# Designing a nanobody against the arsenite efflux transporter metallochaperone ArsD

Target, ArsD from Bacillota: MTTNISSSKQAERPRVQIYDPPMCCPTGLCGPTVDPVLLDIHEAVITLKAEGITVERYMLNSQPYAFFANPEVMKLVREKQMAALPITVVDGRIVKTGAYPTLEELRRELNISQETT

Starting nanobody, numbered sequentially: QVQLVETGGGLVQPGGSLRLSCTASGFTYDDSIDNWVRQAPGKGLEWLSGIDSSDGTKSYADSVKGRFTISRDNAKNTLYLQMNSLQPDDTAVYFCARISFAPGGNWLEFRLYWGQGTQVTVSS

The predicted pose of the binder on its target:
């Protein structure tokens, strides 16, 4: 694979963007009870970041501006409210709504996007 | 009944100023994030500014930073947007949008409310 060195340009968006429902903390893992679903996505994100994949997460109560900045995300939130979230975006495409993806699903979507480079 | 009503729109010349108001009724004061967004003709929504009711934290889009100021009067349950140095490309319908939070399971339940919008036209 041959890439331009400009692939590190500062203006690029994260490859994975996760729009979280409002939670008590950024991962939702803030109390003594561990929710396996929230733990699974937290660990998936850590794994991808360790592999050099850029991942950002936005909570509606902390980063509402990120939600408003994405017209497709906002359309779903206006139409479905809580049922829209979470929303996962890979390379600018919504790939899952209403539930978190698995690590396998994320890798599949990232690989599809990479093939078009 | 729960309502958000925007007022203060109108026609203004380039370089002018307007103050928009958004009055909430049917709400008690609670945890919310209040936002201003706009929609120019034939365009998508553009977020402009937000204010967190819990700590008063304000945020602005780069396109309006320095020209627009968000504020809130909790006693009147009214959100404001002071718009200065207006230009023709600020022409849009301006909406207030409230995200109200309530306790739920692992996360806060929320509801997104919208006003009907107020037209702002910047033209000579």
């Amino acid at each position: 694979m041959t890439t331009n060195i400009s692939s590190s340009k500062q203006a690029e968006r994260p490859r994975v963007q996760i729009y979280d429902p409002p939670m008590c903390c950024p991962t939702g893992l803030c109390g003594p009870t561990v929710d396996p679903v929230l733990l699974d996505i937290h660990e998936a994100v850590i794994t991808l970041k360790a592999e050099g994949i850029t991942v950002e997460r936005y909570m509606l109560n902390s980063q509402p501006y990120a939600f408003f900045a994405n017209p497709e995300v906002m359309k779903l939130v206006r139409e479905k409210q809580m049922a829209a979230l979470p929303i996962t975006v890979v390379d600018g495409r919504i790939v899952k709504t209403g539930a978190y993806p698995t690590l396998e699903e994320l890798r599949r979507e990232l690989n599809i996007s990479q093939e078009t480079t | 009944q729960v309502q958000l009503v925007e007022t203060g729109g109108g026609l203004v010349q380039p370089g002018g100023s307007l103050r928009l108001s958004c009055t909430a009724s049917g709400f008690t004061y609670d945890d919310s994030i209040d936002n201003w967004v706009r929609q120019a003709p034939g365009k998508g929504l553009e977020w402009l500014s937000g204010i967190d009711s819990s700590d008063g934290t304000k945020s602005y889009a780069d396109s309006v930073k320095g020209r627009f100021t968000i504020s809130r009067d909790n006693a009147k349950n009214t959100l404001y947007l002071q718009m200065n140095s207006l230009q023709p490309d600020d022409t849009a319908v301006y909406f207030c949008a409230r995200i109200s939070f309530a306790p739920g399971g692992n996360w806060l339940e929320f509801r997104l409310y919208w006003g009907q919008g107020t037209q702002v036209t910047v033209s000579s």

All structures and outcomes here are predicted rather than measured, and real binding may differ.

## CDR3 and its neighbours

Problem: Is p.Asn106Ile with p.Leu112Ile likely to hurt binding? In the parent, the best design so far, Asn106 grazes ArsD's Met23 and Cys24. Leu112 packs against ArsD's Val77 and Arg78, and its backbone hydrogen-bonds to Gln81.

Solution: No, predicted binding stays about the same, so the parent stands. Ile106 gains a backbone hydrogen bond to ArsD's Cys24, perhaps offset by Ile112's looser contacts.

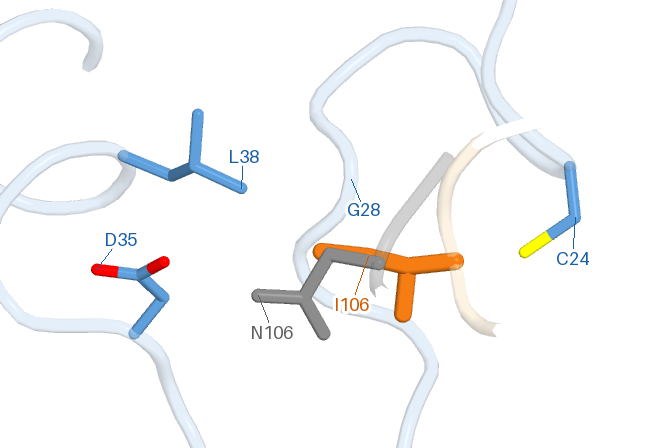
The p.Asn106Ile site (old side chain gray, new orange), with ArsD's Cys24 and Gly28 in blue. These views use one predicted model apiece and draw its polar contacts as dashes; the description keeps to bonds found in a majority of the models.

Problem: Do p.Ser54Thr, p.Asn106Gln and p.Glu109Asp improve on the parent? Ser54 has no steady contact, while Glu109 brushes ArsD's Met82.

Solution: No, the candidate is computed to be on par. Gln106 hydrogen-bonds to the backbone of ArsD's Gly28, without evident benefit.

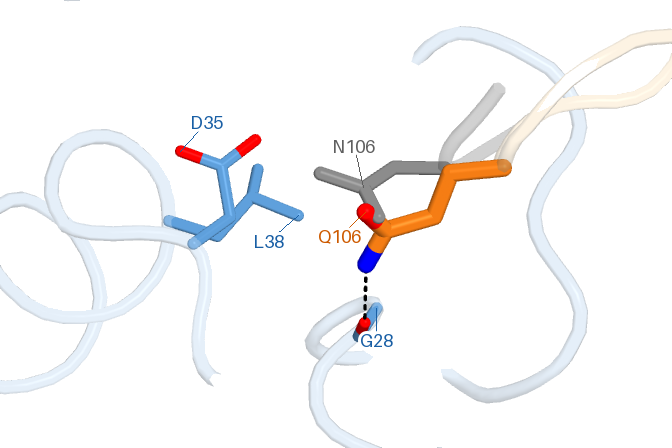
The p.Asn106Gln site, with ArsD's Gly28 and Asp35.

Problem: With p.Asp30Thr and p.Asn106Leu, does the nanobody bind less or more avidly? Asp30 has no steady partner.

Solution: About equally avidly, by prediction. Leu106 still only grazes the target, although Glu109 now packs against ArsD's Met82.

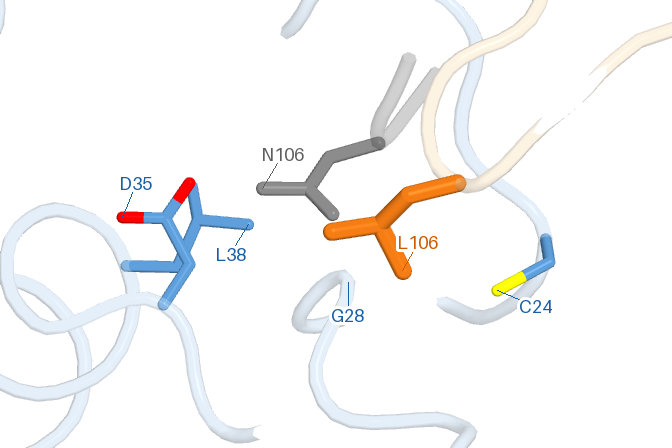
The p.Asn106Leu site, with ArsD's Cys24 and Leu38.

Problem: Are p.Ile33Val and p.Leu112Val likely to hurt? Ile33 rests on ArsD's Pro64, and Leu112 on its Val77 and Arg78.

Solution: Yes, predicted binding suffers. Val33 only skims the target and Val112 shifts to ArsD's Met74, suggesting that shorter side chains fill these sites poorly.

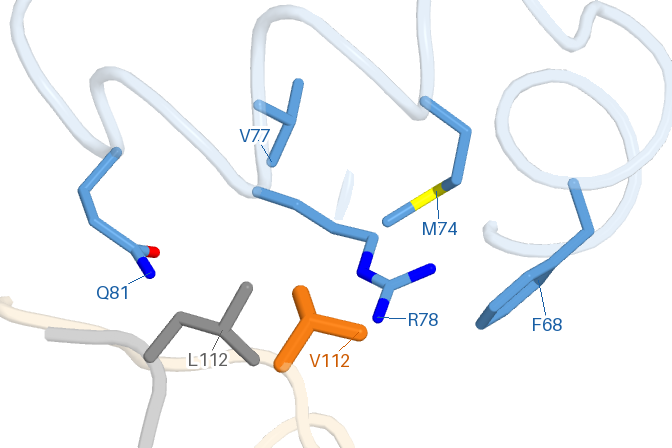
The p.Leu112Val site, with ArsD's Met74, Val77 and Arg78.

## Around the hydrophobic pocket

Problem: Is p.Ile33Leu with p.Phe110Leu an improvement? Ile33 meets ArsD's Pro64, while Phe110 nestles among its Pro22, Leu60, Val77, Gln81, Met82 and Leu85.

Solution: No, it is a large predicted step backward, with no reliable bound arrangement. Leucine may underfill this mostly hydrophobic pocket.

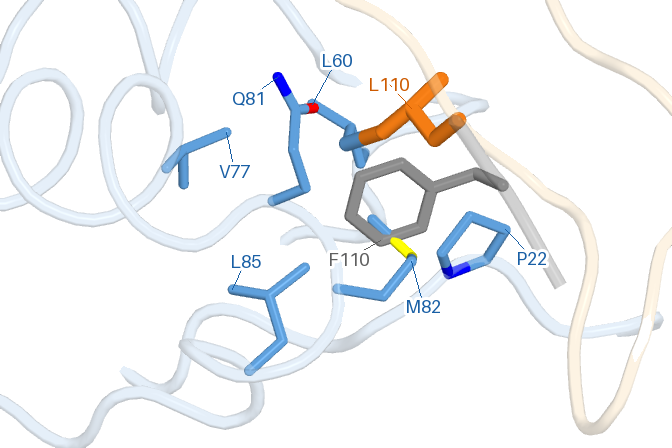
The p.Phe110Leu site, with ArsD's Leu60, Val77 and Leu85.

Problem: Do p.Phe101Leu and p.Phe110Trp make binding less or more avid? Phe101 lies against ArsD's Pro22 and Asn61, and Phe110 fills the pocket.

Solution: Far less avid, as modelled. Leu101 disengages, Trp110 keeps only ArsD's Pro22 and Met82, and binder Leu108 loses its backbone hydrogen bond with that proline. The loop probably sits differently.

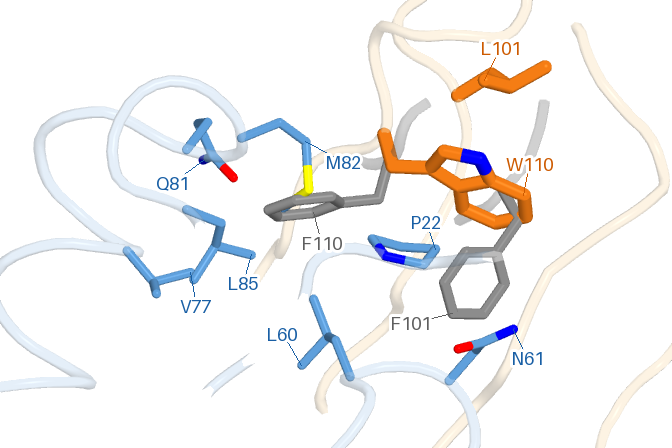
The p.Phe110Trp and p.Phe101Leu sites, with ArsD's Pro22, Asn61 and Met82.

Problem: Would p.Phe110Met and p.Arg111Asp hurt? They replace the pocket's aromatic occupant and an arginine that brushes ArsD's Gln81.

Solution: Yes, severe harm is predicted, and no convincing complex forms. Either the lost ring or the reversed charge could be responsible.

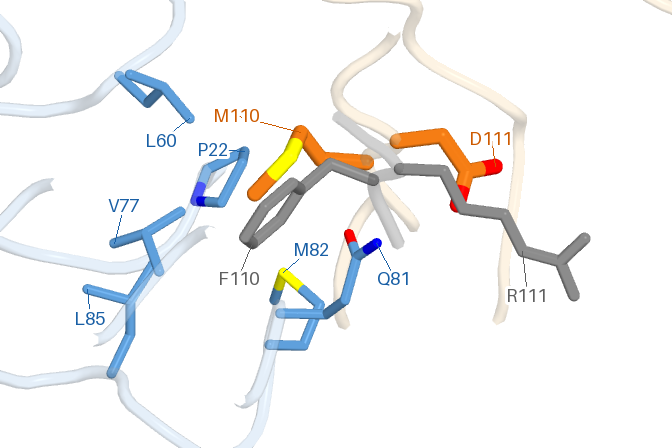
The p.Phe110Met and p.Arg111Asp sites, with ArsD's Gln81 and Met82.

Problem: Do p.Asn35Asp, p.Asn106Gly and p.Leu112Phe improve on the parent? Asn35 contacts ArsD's Phe68, Asn106 grazes its Cys24, and Leu112 meets its Val77 and Arg78.

Solution: No, they are a predicted step backward. Phe112 reaches ArsD's Phe68 and Met74, but binder Ile99 leaves that phenylalanine and Leu108 loses its backbone bond. Crowding, or Asp35's charge against the ring, may explain this.

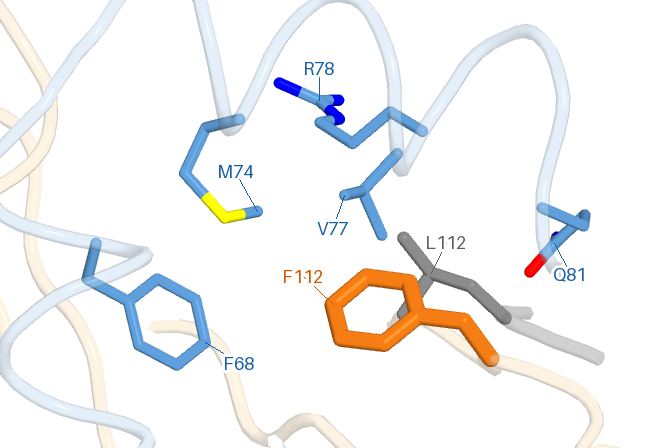
The p.Leu112Phe site, with ArsD's Phe68, Met74 and Arg78.

Problem: Does a candidate with p.Trp107Leu and p.Phe110Ser bind less or more avidly? Trp107 covers ArsD's Pro21 and Met23, near Phe110 in the pocket.

Solution: Far less avidly, by prediction, with no trustworthy placement. Removing two aromatic side chains probably sacrifices too much packing.

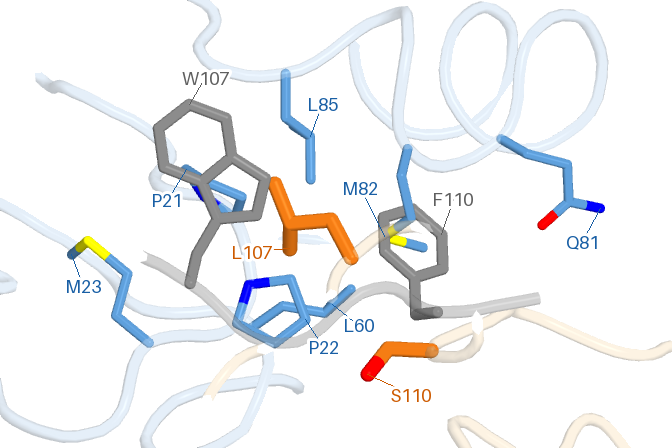
The p.Phe110Ser and p.Trp107Leu sites, with ArsD's Pro21, Met23 and Leu85.

## The surfaces at ArsD's Pro22 and Pro64

Problem: Are p.Asp52His and p.Phe101Thr likely to hurt? Asp52 lacks a steady contact, whereas Phe101 spans ArsD's Pro22 and Asn61.

Solution: Yes, predicted binding falls sharply. His52 hydrogen-bonds to the backbone of ArsD's Asn61, but binder Thr101 and Leu108 both leave the target's Pro22. Threonine may be too small to support the loop.

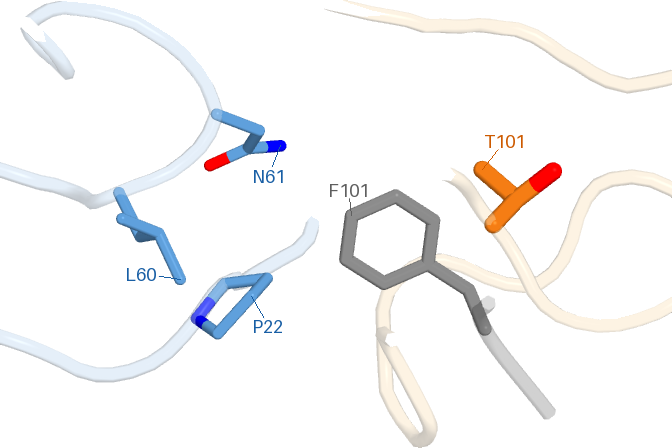
The p.Phe101Thr site, with ArsD's Pro22 and Asn61.

Problem: Is p.Ile33Tyr with p.Trp107Leu an improvement? Ile33 touches ArsD's Pro64, and Trp107 its Pro21 and Met23.

Solution: No, it is computed to be much worse. Without a dependable complex, contacts cannot show which mutation matters.

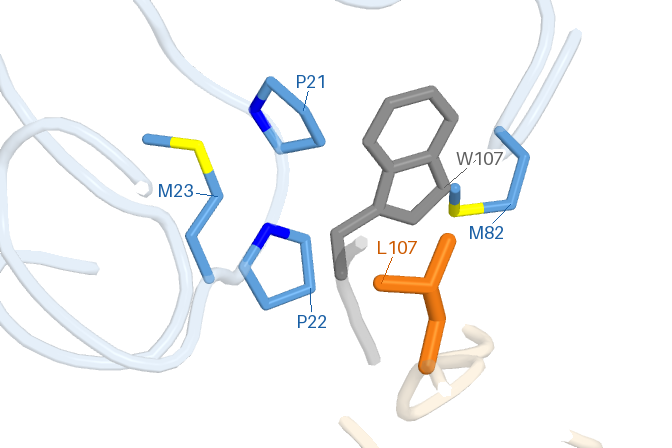
The p.Trp107Leu site, overlaid on the parent's pose, with ArsD's Pro21 and Met23.

Problem: Do p.Ile33Leu and p.Asn35Gly make binding less or more avid? The old residues rest on ArsD's Pro64 and Phe68, respectively.

Solution: Less avid, as modelled. Leu33 keeps its partner, but Gly35 has none and Leu108's backbone bond disappears. The missing side chain at 35 is the likelier cause.

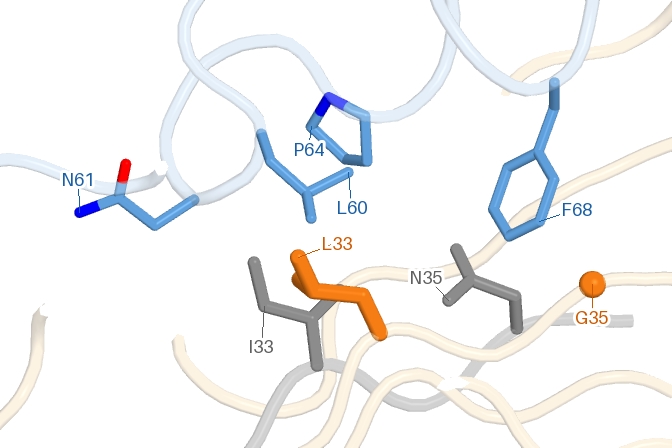
The p.Ile33Leu and p.Asn35Gly sites, with ArsD's Pro64 and Phe68.

## The pocket and its flanks

Problem: Would p.Phe110Trp and p.Leu112Lys hurt? Both old residues pack against ArsD's Val77.

Solution: Yes, badly, according to the prediction, which finds no settled arrangement. Lysine's charge may be unwelcome near ArsD's nonpolar Val77 and positive Arg78.

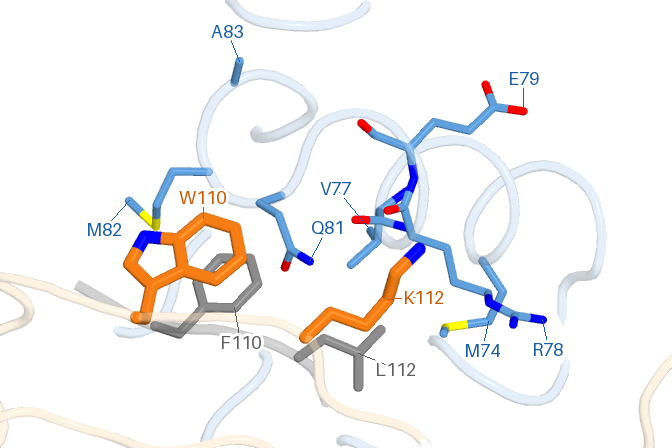
The p.Phe110Trp and p.Leu112Lys sites, overlaid on the parent's pose, with ArsD's Val77 and Arg78.

Problem: Is p.Trp107Tyr with p.Phe110Trp an improvement? Trp107 lies on ArsD's Pro21 and Met23, and Phe110 occupies the pocket.

Solution: Yes, a predicted improvement, and this candidate becomes the parent. Trp110 keeps the whole pocket, Tyr107 adds ArsD's Leu38, and Arg111 settles against its Gln81, although binder positions 33, 99 and 112 lose some packing. The smaller ring at 107 may help the larger one at 110 fit, but neither mutation is tested alone.

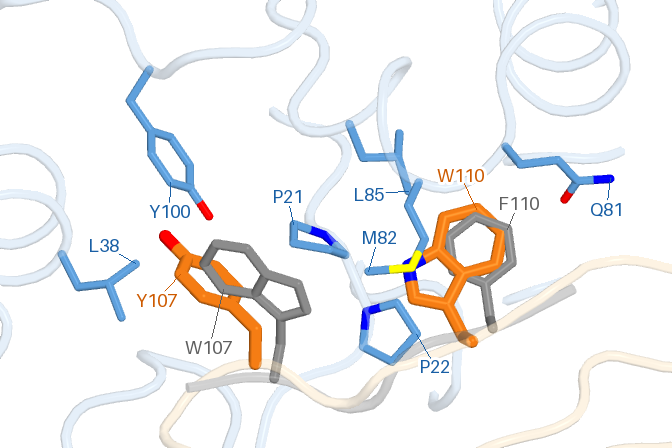
The p.Phe110Trp and p.Trp107Tyr sites, with ArsD's Pro22, Leu38 and Met82.

Problem: With p.Ser59Phe and p.Trp110Asn, does the nanobody bind less or more avidly? Ser59 has no steady contact, while Trp110 fills the pocket.

Solution: Far less avidly, by prediction, with no credible docking. Small, polar asparagine probably suits the greasy pocket poorly.

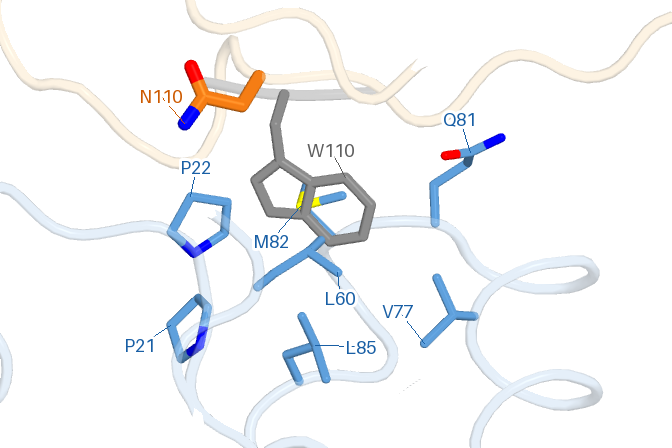
The p.Trp110Asn site, with ArsD's Leu60, Val77 and Leu85.

Problem: Are p.Tyr107Phe and p.Trp110Ile likely to hurt? Tyr107 touches ArsD's Pro21, Met23 and Leu38, and Trp110 holds the pocket.

Solution: Yes, a large loss is predicted, and the placement is uncertain. Hydrophobicity alone seems insufficient at 110, though losing the tyrosine hydroxyl could contribute.

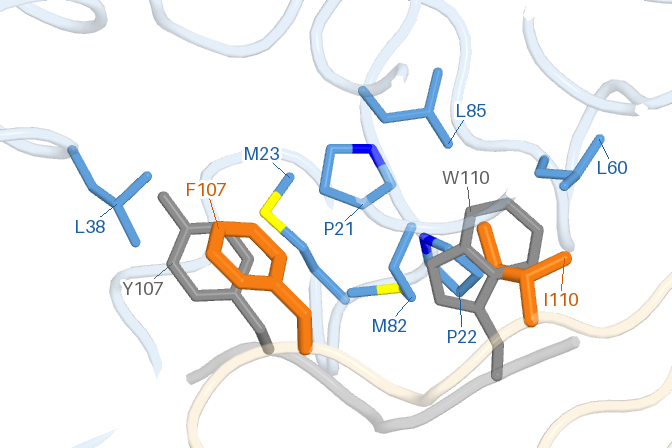
The p.Trp110Ile and p.Tyr107Phe sites, with ArsD's Pro21, Leu38 and Leu85.

## The rim at ArsD's Asn61 and Cys24

Problem: Do p.Asp52Gln and p.Ser100Ala improve on the parent? Neither old residue steadily contacts ArsD.

Solution: Yes, the computed result is better, and both carry forward. Gln52 brushes ArsD's Asn61, while Tyr107 trades the target's Pro21 for Pro22, Cys24 and Asn61. Binder Asn106 loses the hold it has in the parent on ArsD's Cys24 backbone and Leu38. These mixed changes do not clearly explain the gain.

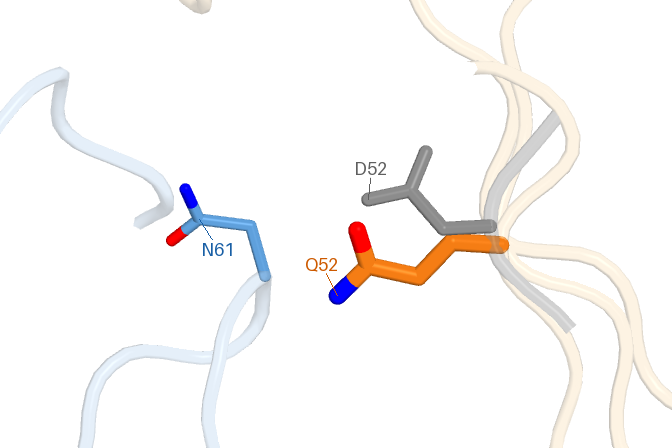
The p.Asp52Gln site, with ArsD's Asn61.

Problem: Do p.Phe101Leu, p.Ala102Arg and p.Asn106Ile make binding less or more avid? Phe101 meets ArsD's Pro22 and Asn61, Asn106 grazes its Cys24, and Ala102 has no steady partner.

Solution: More avid, as modelled, and all three are kept. Leu101 retains both partners, Arg102 stays free, and Ile106 packs against ArsD's Gly28 while forming a backbone hydrogen bond with its Cys24. Leu108 regains its backbone bond, and Tyr107 returns to the target's Pro21 and Leu38. Better backbone pairing may be the reason. Leu101 and Ile106 both appear in earlier candidates that bring no gain, so context seems to matter.

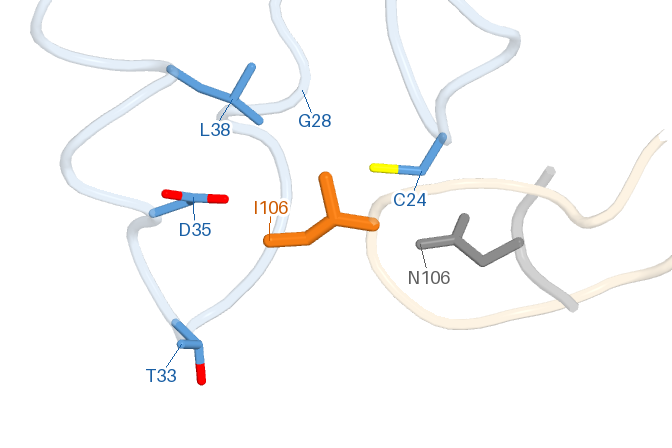
The p.Asn106Ile site, with the earlier binder overlaid on the candidate's pose, beside ArsD's Cys24 and Gly28.

## What ArsD wants from a binder

The best design, predicted to be far better than the start, carries p.Asp52Gln, p.Ser100Ala, p.Phe101Leu, p.Ala102Arg, p.Asn106Ile, p.Trp107Tyr and p.Phe110Trp.

Its sequence: QVQLVETGGGLVQPGGSLRLSCTASGFTYDDSIDNWVRQAPGKGLEWLSGIQSSDGTKSYADSVKGRFTISRDNAKNTLYLQMNSLQPDDTAVYFCARIALRPGGIYLEWRLYWGQGTQVTVSS

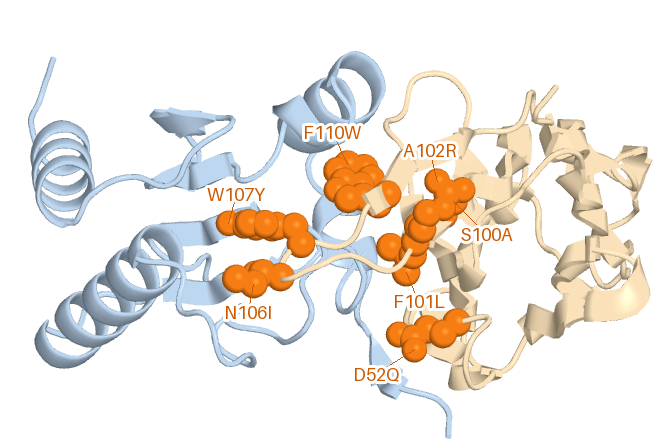
The final complex, with ArsD pale blue, the nanobody pale orange and mutated side chains as orange spheres.

The predictions favor a large aromatic at binder position 110, in the pocket lined by ArsD's Pro22, Leu60, Val77, Gln81, Met82 and Leu85. Tryptophan fares best, but only in candidates with Tyr107, which covers the target's Pro21, Met23 and Leu38.

They also favor backbone hydrogen bonds from binder 106 and 108 to ArsD's Cys24 and Pro22, a sizeable hydrophobic residue at 101, and leucine at 112. In the final model, binder Gln52 hydrogen-bonds to the backbone of ArsD's Asn61, while binder Asn35, Val37, Trp47, Ala97 and Trp114 surround the target's Phe68.

Candidates fare worse with a nonaromatic residue at 110, leucine at 107, threonine at 101, glycine or aspartate at 35, or valine, phenylalanine or lysine at 112. Because every mutation comes with others, these are preferences about combinations rather than rules for single positions.